The target is quinol monooxygenase YgiN from an unclassified Candidatus Kentron bacterium, an enzyme of a family that oxidizes quinols; the sequence below may be only one domain of it.

Target sequence: MSVNVFVELKVKKDRLDEFKVFMEEQISAMVGREGFFSVTFTQSQDDPSMFFLLSAWDTEERCQEHREWRREKGDIDTFKEYLVEDPRRIVCNQIKHTENKGKQSG

The site combines two helical stretches with nearby loops. One helix supplies D17, E18, V21, F22, E25 and Q26, and further along the chain K73, D75, T78, E81 and Y82 are also helical. The loops add K12, D14, R15 and V84. It is therefore a mostly charged surface, rich in acids, with a few basic residues and a small greasy patch around V21 and F22.

The binder is a nanobody, a single antibody domain that reaches its target mainly through three loops, CDR1, CDR2 and CDR3. Its residues are numbered sequentially along the chain shown, not by an antibody scheme.

Starting binder: QVQLQESGGGLVQAGGSLRLSCKASGIVSRIFSITWYRQAPGKERELVALIYSNGRTSTVDSVKGRFTISRDNVQNTVYLEMNNLKPEDTAVYYCNAALKGEEETYWGQGTQVTVSS

Predicted structure:
Amino acid sequence: MSVNVFVELKVKKDRLDEFKVFMEEQISAMVGREGFFSVTFTQSQDDPSMFFLLSAWDTEERCQEHREWRREKGDIDTFKEYLVEDPRRIVCNQIKHTENKGKQSG
Amino acid sequence: QVQLQESGGGLVQAGGSLRLSCKASGIVSRIFSITWYRQAPGKERELVALIYSNGRTSTVDSVKGRFTISRDNVQNTVYLEMNNLKPEDTAVYYCNAALKGEEETYWGQGTQVTVSS
């Protein structure tokens, strides 16, 4: 059963555009990594300084391997410089995943 | 406290090239990133390219392959080399400095780039 990881990010208000560019590059680097399924990068409509990552992984270990790889690259310091506070991370077991690709009549 | 001065703007024909400069002064050792933005009349300001203090660069897709950002650490100057310019590149170009540990950023006054067809 796959896992979902939710990350809440509070970003410095004067750096939102730069953060988006940084994160898009970080996300693009995830393509092709073993055990990575998907990530959705979102910004709150009510508070533009709040961002959320919603990722899906084969196992928690695959996600942790990716985080260690980013740490070894030195991207952690750059990432933290954008934030007002440490990220909040919640790891969840996926109970059900459904995609609506249009209705198909029986 | 950082002051930024842009230069190098002007009028150029479509297909032409310009190099913009952003000279930084003040506490330049604390710069985390220098970013070029542009703003066309009646439009929102948009990020174009940025360079981090560690030398890593980023360029948005709309100008990728045409614009290059670089830095001269001796002169504390960041360049935006713009090639194959198009009328839609017409805008005021601003540089912006973000400092380590600060929430606020610092803007230059801007330099006009006008691309005629």

Every structure and every binding outcome described here came from a prediction model, and none was measured in a laboratory. Each trial below altered the best design so far, which at first was the starting binder.

Trial 1 made three changes: F32Y and S33T in CDR1, and R56G in CDR2. F32 rested against the target's T78, E81 and Y82, while S33 grazed E18 and R56 grazed Q26 and D75. The variant was much less likely to bind, by the model, so the starting binder stayed in place. No reliable arrangement emerged from which to read new contacts. G56 has no charged side chain to offer D75, which may have contributed, but the three changes cannot be separated.

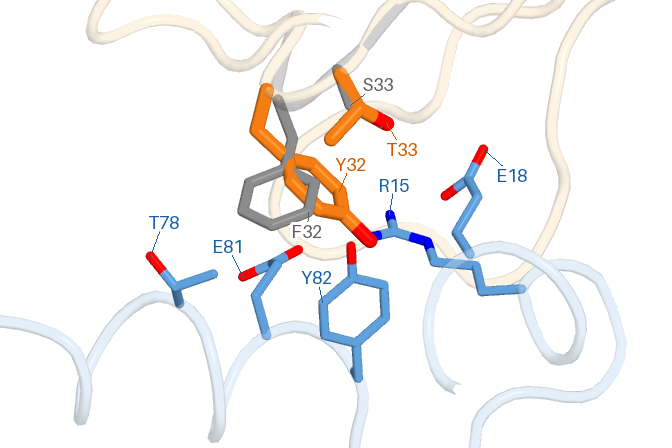
F32Y and S33T near the target's R15, E18, T78, E81 and Y82, with the variant laid onto the earlier pose; old side chains are gray, new ones orange and target residues blue. Each close-up shows one of several predicted models, with close polar atoms joined by dashes; a bond that most other predictions lack is treated as absent in the text.

Trial 2 made a single change, L99W, in CDR3. L99 met the target through its backbone, which hydrogen-bonded to R15. With W there, the complex was predicted to be destabilized, and L99 was kept. The backbone bond to R15 survived, so the contacts do not explain the loss; the much larger W side chain may simply have been harder to accommodate.

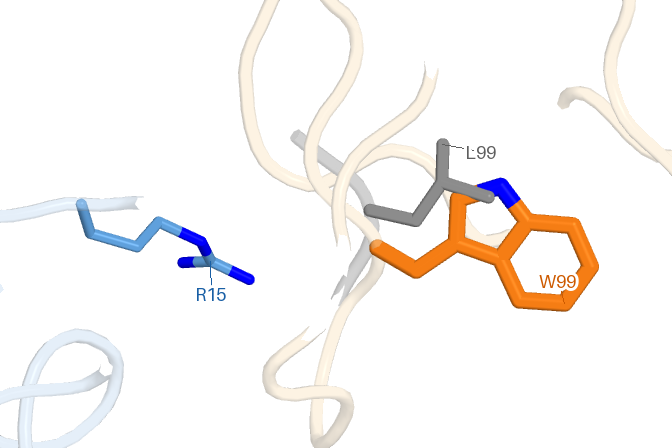
L99W beside the target's R15.

Trial 3 changed three CDR3 residues: L99M, G101Y and E102Y. In the best design so far, the backbones of L99 and E102 hydrogen-bonded to R15, and that of G101 to E81. The new combination was predicted to bind far more weakly, and none of it was carried forward. The model gave no trustworthy pose. G has no side chain, so Y101 added considerable bulk to a tightly engaged loop, a possible cause among the three.

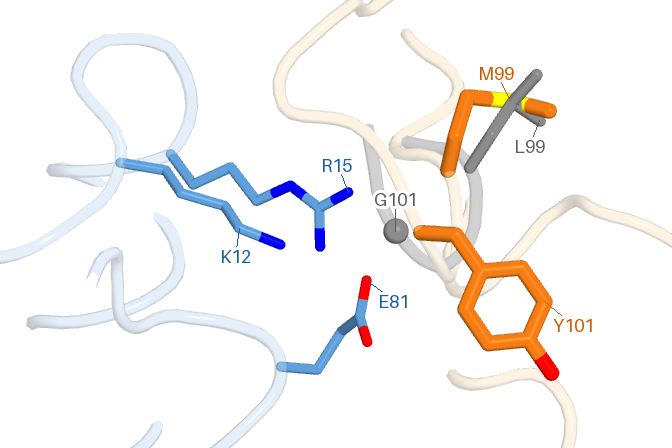
L99M and G101Y near the target's K12, R15 and E81, with the variant laid onto the earlier pose.

Trial 4 combined I34M in CDR1, S53N in CDR2 and E103K in CDR3. Neither I34 nor S53 made lasting contact with the target, whereas E103 lay against K12. By the model, this variant was less likely to bind, and the starting binder remained the best. K103 only skimmed K12, D14 and V84. F32 and T105 now leaned on R15, but the backbone bonds from L99 and E102 to R15 were gone. Setting K103 near K12 puts two positive charges together, a likely though unisolated cost.

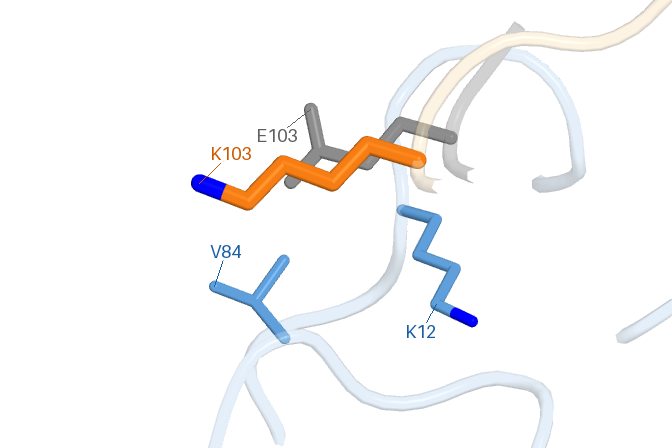
E103K near the target's K12 and V84.

Trial 5 paired Y52F in CDR2 with N96W in CDR3. Y52 sat against T78 and Y82 and also hydrogen-bonded to Y82; N96 had only a light touch on E18. The pair was predicted to destabilize the complex severely, so both original residues stayed. No dependable pose was available for comparison. W is far larger than N, and crowding near E18 is one possible explanation, but the pairing hides which change mattered.

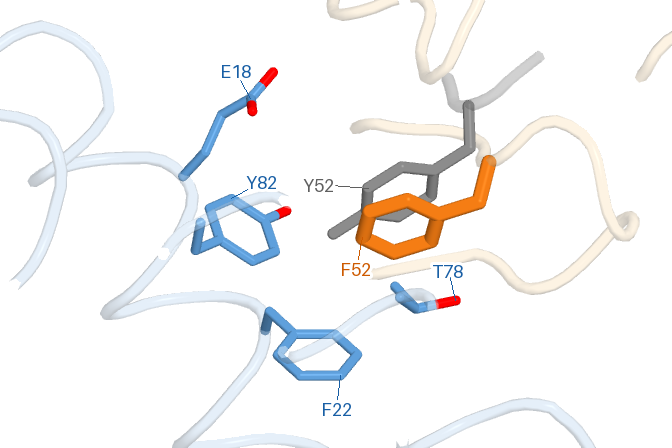
Y52F near the target's E18, F22, T78 and Y82.

Trial 6 joined F32P in CDR1 to L99F in CDR3. F32 covered T78, E81 and Y82, and L99 held R15 through its backbone. The result was predicted to bind more weakly than the starting binder, which was retained. The whole pose moved: P32 found no steady partner and F99 just reached K12. T35 now bonded to R15, S53 to E81 and N54 to T78, but Y37 and L47 left D17, and G101's backbone lost E81. P lacks the aromatic ring of F, which probably cost contact at position 32, though L99F may share the blame.

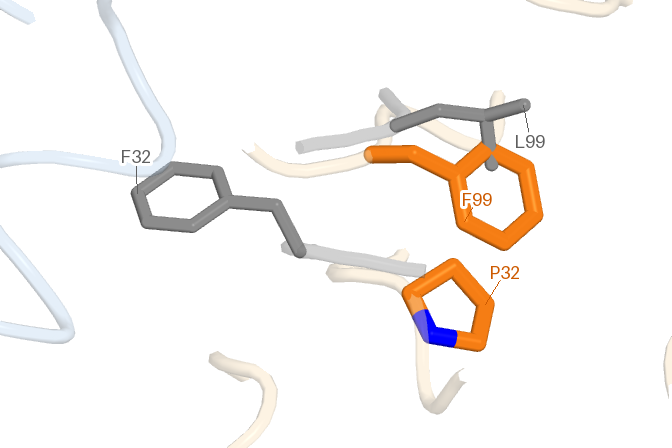
F32P and L99F, with the old binder laid onto the new pose; no target residue is close enough to be drawn.

Trial 7 made one change, Y52L, in CDR2. As before, Y52 rested on T78 and Y82 and hydrogen-bonded to Y82. This variant was more likely to bind, by the model, and L52 was carried forward in the new best design so far. L52 now lay against F22, while R56 came near K73, which carries the same charge. The match between two nonpolar side chains, L52 and F22, may have outweighed the lost hydrogen bond.

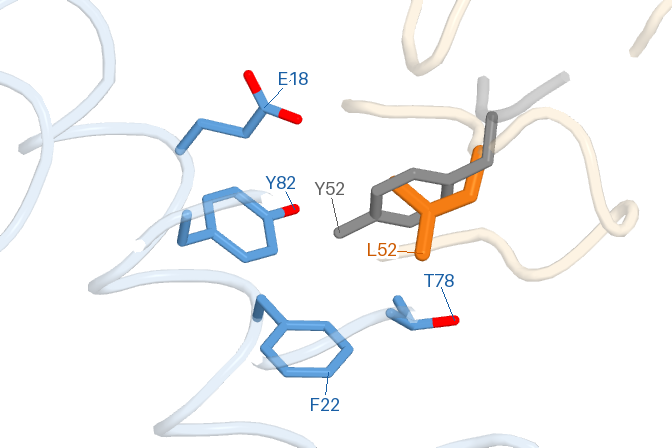
Y52L near the target's E18, F22, T78 and Y82.

Trial 8 altered that design with L50Y and L52F in CDR2 and G101Y in CDR3. L50 was nestled against E18 and V21, L52 against F22, and G101's backbone was bonded to E81. Together the changes were predicted to weaken binding greatly, and the L52 design stood. The interface could not be placed with confidence. All three new side chains are bulkier than those they replaced, so crowding is plausible, but no single one can be blamed.

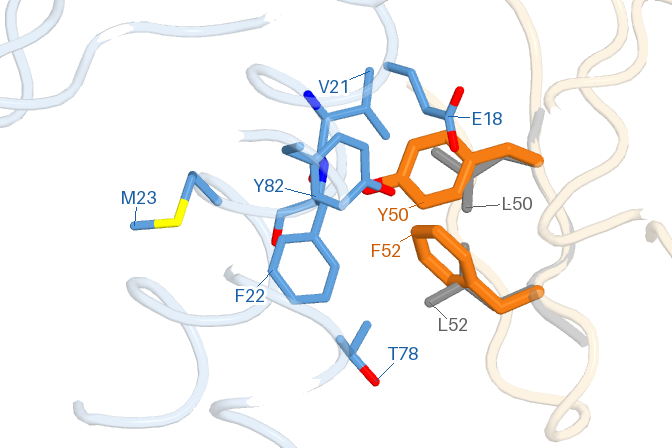
L50Y and L52F near the target's E18, V21, F22, M23, T78 and Y82, with the variant laid onto the earlier pose.

Trial 9 changed two neighbors in CDR3, E102R and E103Y. E102's backbone bonded to R15, and E103 rested on K12. The complex was predicted to be less stable than the best design so far, which was left unaltered. Yet R102 kept the backbone bond, and Y103 stayed against K12 while its side chain gained a hydrogen bond to the backbone of K13. The contacts alone would not suggest a loss; replacing two acids near the basic K12 and R15 may have made the charge match poorer.

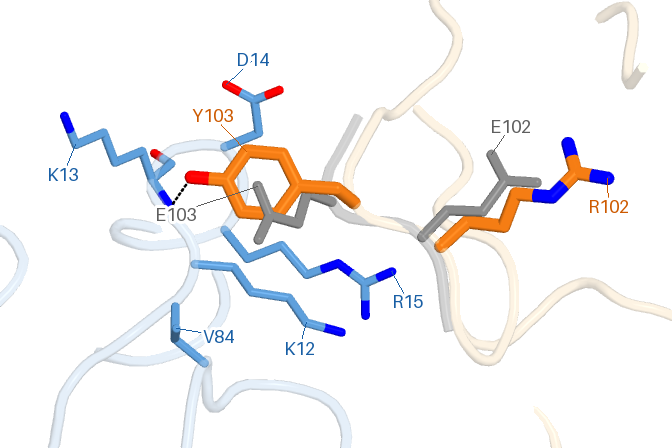
E102R and E103Y near the target's K12, K13, D14, R15 and V84.

Trial 10 brought together S29F in CDR1 and L52Y in CDR2, the latter restoring the starting residue. S29 made no lasting contact, and L52 lay on F22. By the model, the variant was much less likely to bind, and L52 was kept. It yielded no clear pose. Since Y52 had given a readable interface in the starting binder, S29F may have added to the damage, but the contacts cannot show how.

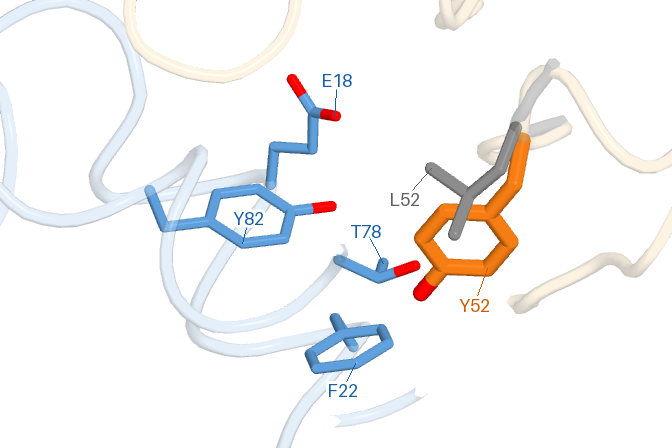
L52Y near the target's E18, F22, T78 and Y82, with the variant laid onto the earlier pose.

Trial 11 made three changes at the end of CDR3: E103D, E104I and T105N. E103 sat on K12, E104 brushed D14, and T105 brushed D14 and R15. The predicted stability of the complex was essentially unchanged, and the L52 design remained the best. This was despite a richer set of contacts: D103 formed a salt bridge with K12, E102's backbone bonded to K12, and I104 skimmed D14 and R15. N105 bonded to D14 through both backbone and side chain, and its side chain also reached R15 and E18. Why these gains brought no predicted benefit is not evident from the contacts.

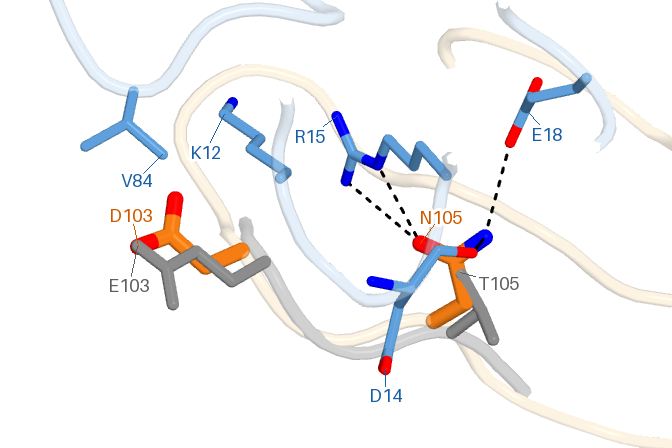
E103D and T105N near the target's K12, D14, R15, E18 and V84.

Trial 12 combined L52H and S58Y in CDR2 with T105N in CDR3. L52 lay against F22, S58 against E25, and T105 only brushed D14 and R15. The variant was predicted to bind more tightly, and all three changes were carried forward. H52 covered F22, T78 and Y82 and hydrogen-bonded to Y82, while Y58 spread over V21, F22 and E25. N105 again bonded to D14 through backbone and side chain, and to R15. Y37 moved from D17 to E18, S33 lost its bond to E18, and L50 left V21. The aromatic rings of H52 and Y58 probably suited the patch around F22, though the share due to each change is unknown.

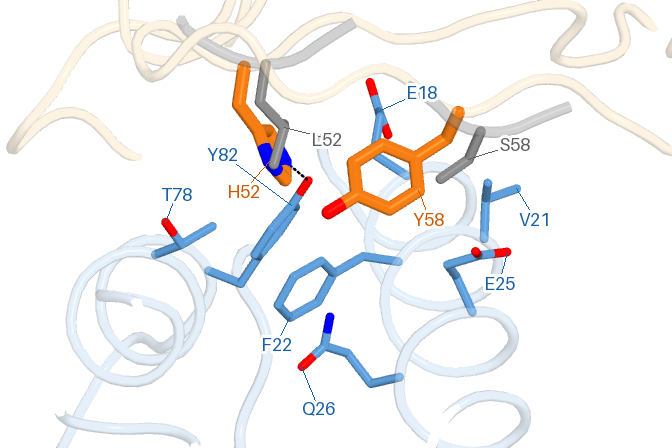
L52H and S58Y near the target's E18, V21, F22, E25, Q26, T78 and Y82.

Trial 13 changed F32L in CDR1, R56K in CDR2 and E102L in CDR3. F32 still covered T78, E81 and Y82; R56 formed a salt bridge with D75 despite sitting near the like-charged K73; E102's backbone held R15. The trio was predicted to destabilize the complex strongly, so the best design so far was unchanged. No firm pose came out. L lacks the aromatic ring that F offers beside Y82, a possible loss, while K56 at least kept the positive charge.

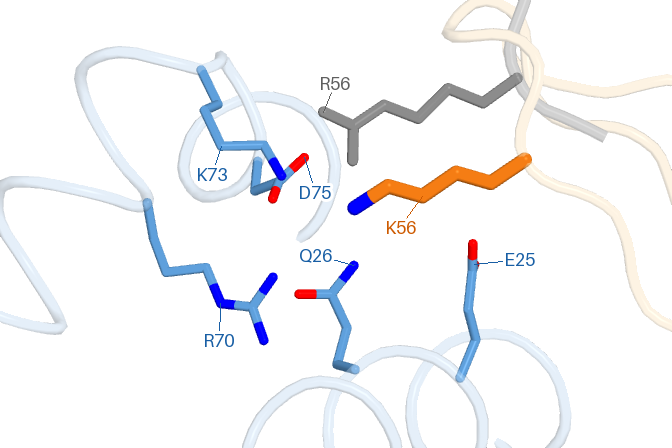
R56K near the target's E25, Q26, R70, K73 and D75.

Trial 14 made N54H and R56I in CDR2 and N105D in CDR3. N54 hydrogen-bonded to T78, R56 paired with D75, and N105 was bonded to both D14 and R15. Binding was predicted to be far weaker, and all three residues were kept as they were. The new interface was not resolved with any certainty. D105 would bring a negative charge close to the acidic D14, a likely penalty, but the loss of R56's charge might matter as much.

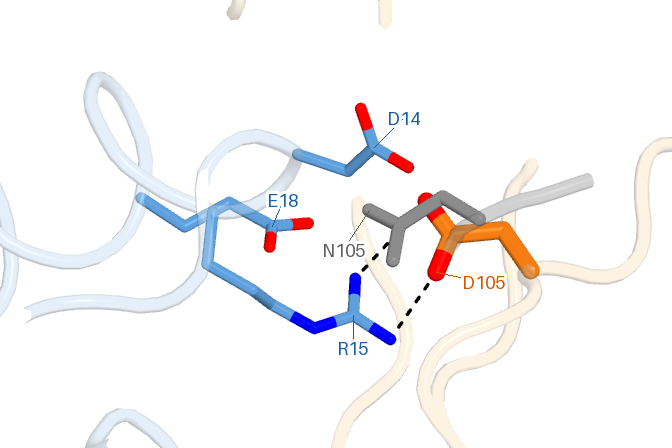
N105D near the target's D14, R15 and E18.

Trial 15 took T35H from CDR1 together with N96Y and A98M from CDR3. T35 rested on E18, N96 grazed the same residue, and A98 sat against R15. By the model, the variant was much less likely to bind, and nothing was carried forward. There was no convincing pose to inspect. Each replacement is larger than the original, so a crowded interface is a reasonable guess.

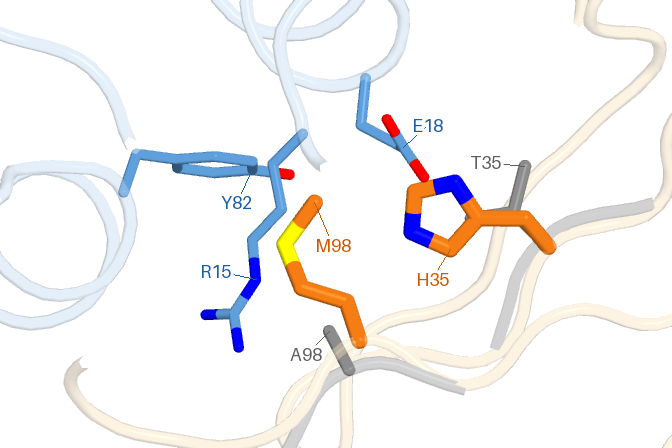
T35H and A98M near the target's R15, E18 and Y82, with the variant laid onto the earlier pose.

Trial 16 paired S53D in CDR2 with E104I in CDR3. S53 had no steady contact, and E104 skimmed D14 and R15. The complex was predicted to be more stable, and both changes joined the best design so far. Little moved: D53 still lacked a lasting partner, I104 skimmed the same two residues, and N105 now also leaned on R15. Removing a negative charge near D14 may have helped, but the contacts explain little of the gain.

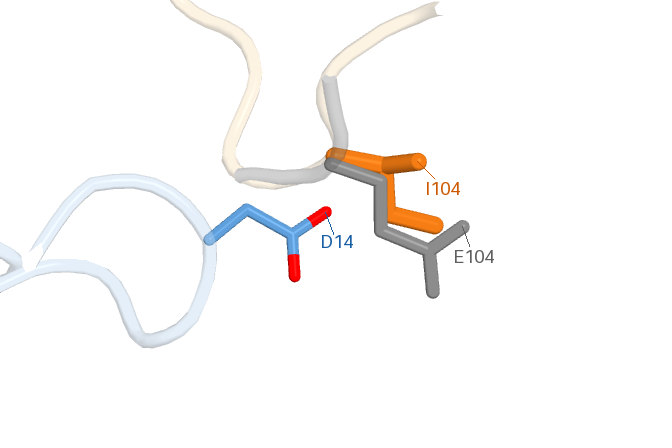
E104I near the target's D14.

Trial 17 made F32L in CDR1 with I104E and N105A in CDR3, E104 being a return to the starting residue. F32 covered T78, E81 and Y82, I104 lightly touched D14 and R15, and N105 bonded to both. The combination was predicted to bind much more weakly, and the best design so far was retained. The model offered no secure pose. A105 cannot make the side-chain hydrogen bonds that N105 made, a probable part of the loss, with the other two changes still in question.

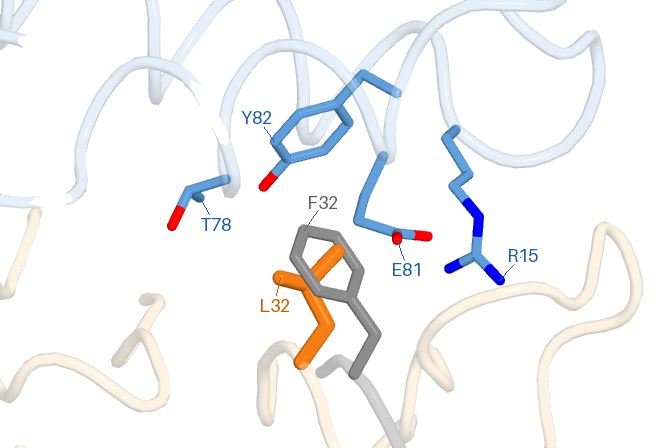
F32L near the target's R15, T78, E81 and Y82.

Trial 18 introduced A98Y and K100Y in CDR3. A98 rested on R15 and K100 on E81. The pair was predicted to destabilize the complex greatly, and neither change was kept. This time the pose was readable: Y98 still covered R15 and gained a hydrogen bond to K12, Y100 stayed on E81, and R56 bonded to the backbone of K73. Against that, T35 and Y37 no longer rested on E18, and E102's backbone lost K12. K100Y also removed a positive charge beside the acidic E81, which may have hurt, but the contacts do not account for so large a drop.

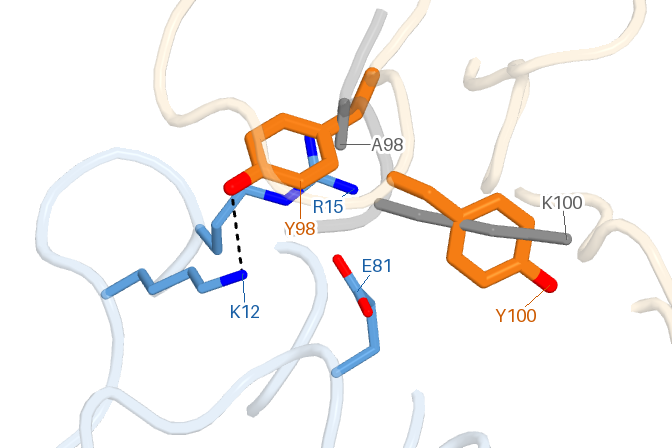
A98Y and K100Y near the target's K12, R15 and E81.

The best design overall was the one from trial 16. It differs from the starting binder by Y52H, S53D, S58Y, E104I and T105N, and is far more likely to bind, by the model.

Final binder: QVQLQESGGGLVQAGGSLRLSCKASGIVSRIFSITWYRQAPGKERELVALIHDNGRTYTVDSVKGRFTISRDNVQNTVYLEMNNLKPEDTAVYYCNAALKGEEINYWGQGTQVTVSS

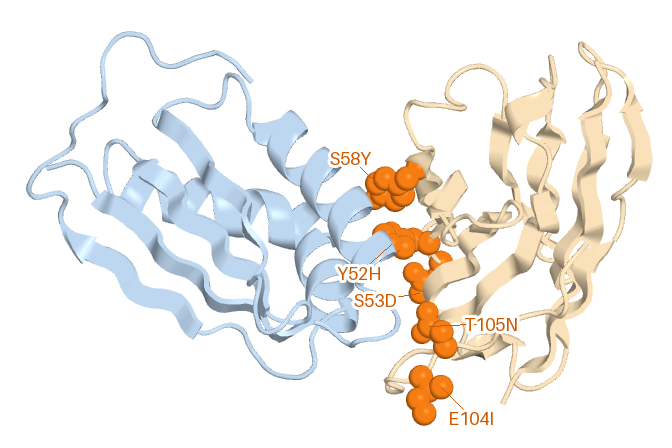
The whole final complex, with the target pale blue, the binder pale orange, and the side chains that differ from the start as orange spheres.

What the predictions favor is a binder that treats this site as several small neighborhoods. Around F22, T78 and Y82, they favor F at position 32, H at 52 and Y at 58. Position 52 is sensitive: L alone improved on Y, and H did better still in company, while F failed twice, each time alongside other changes. Near D14 and R15, N at 105 is favored for its polar, uncharged side chain that can hydrogen-bond; D and A both fared badly there, though never alone. I at 104 was neutral in one combination and favorable in another, so its own value is uncertain, as is that of D53, which has no steady contact.

Across the rest of CDR3, the predictions favor keeping A98, L99, K100, G101 and E102, where backbone bonds to K12, R15 and E81 do much of the work. Larger side chains at 98 and 101 appeared only in losing combinations, and W at 99 lost by itself. An acid at 103 suits K12, while K there invites repulsion. R56, with its salt bridge to D75, is also worth keeping, since G, K and I each appeared in poor variants. T35 and L50 are best left alone too, on thinner evidence. Most changes came in groups, so these are leanings, not rules, and only single changes followed by laboratory measurement could settle them.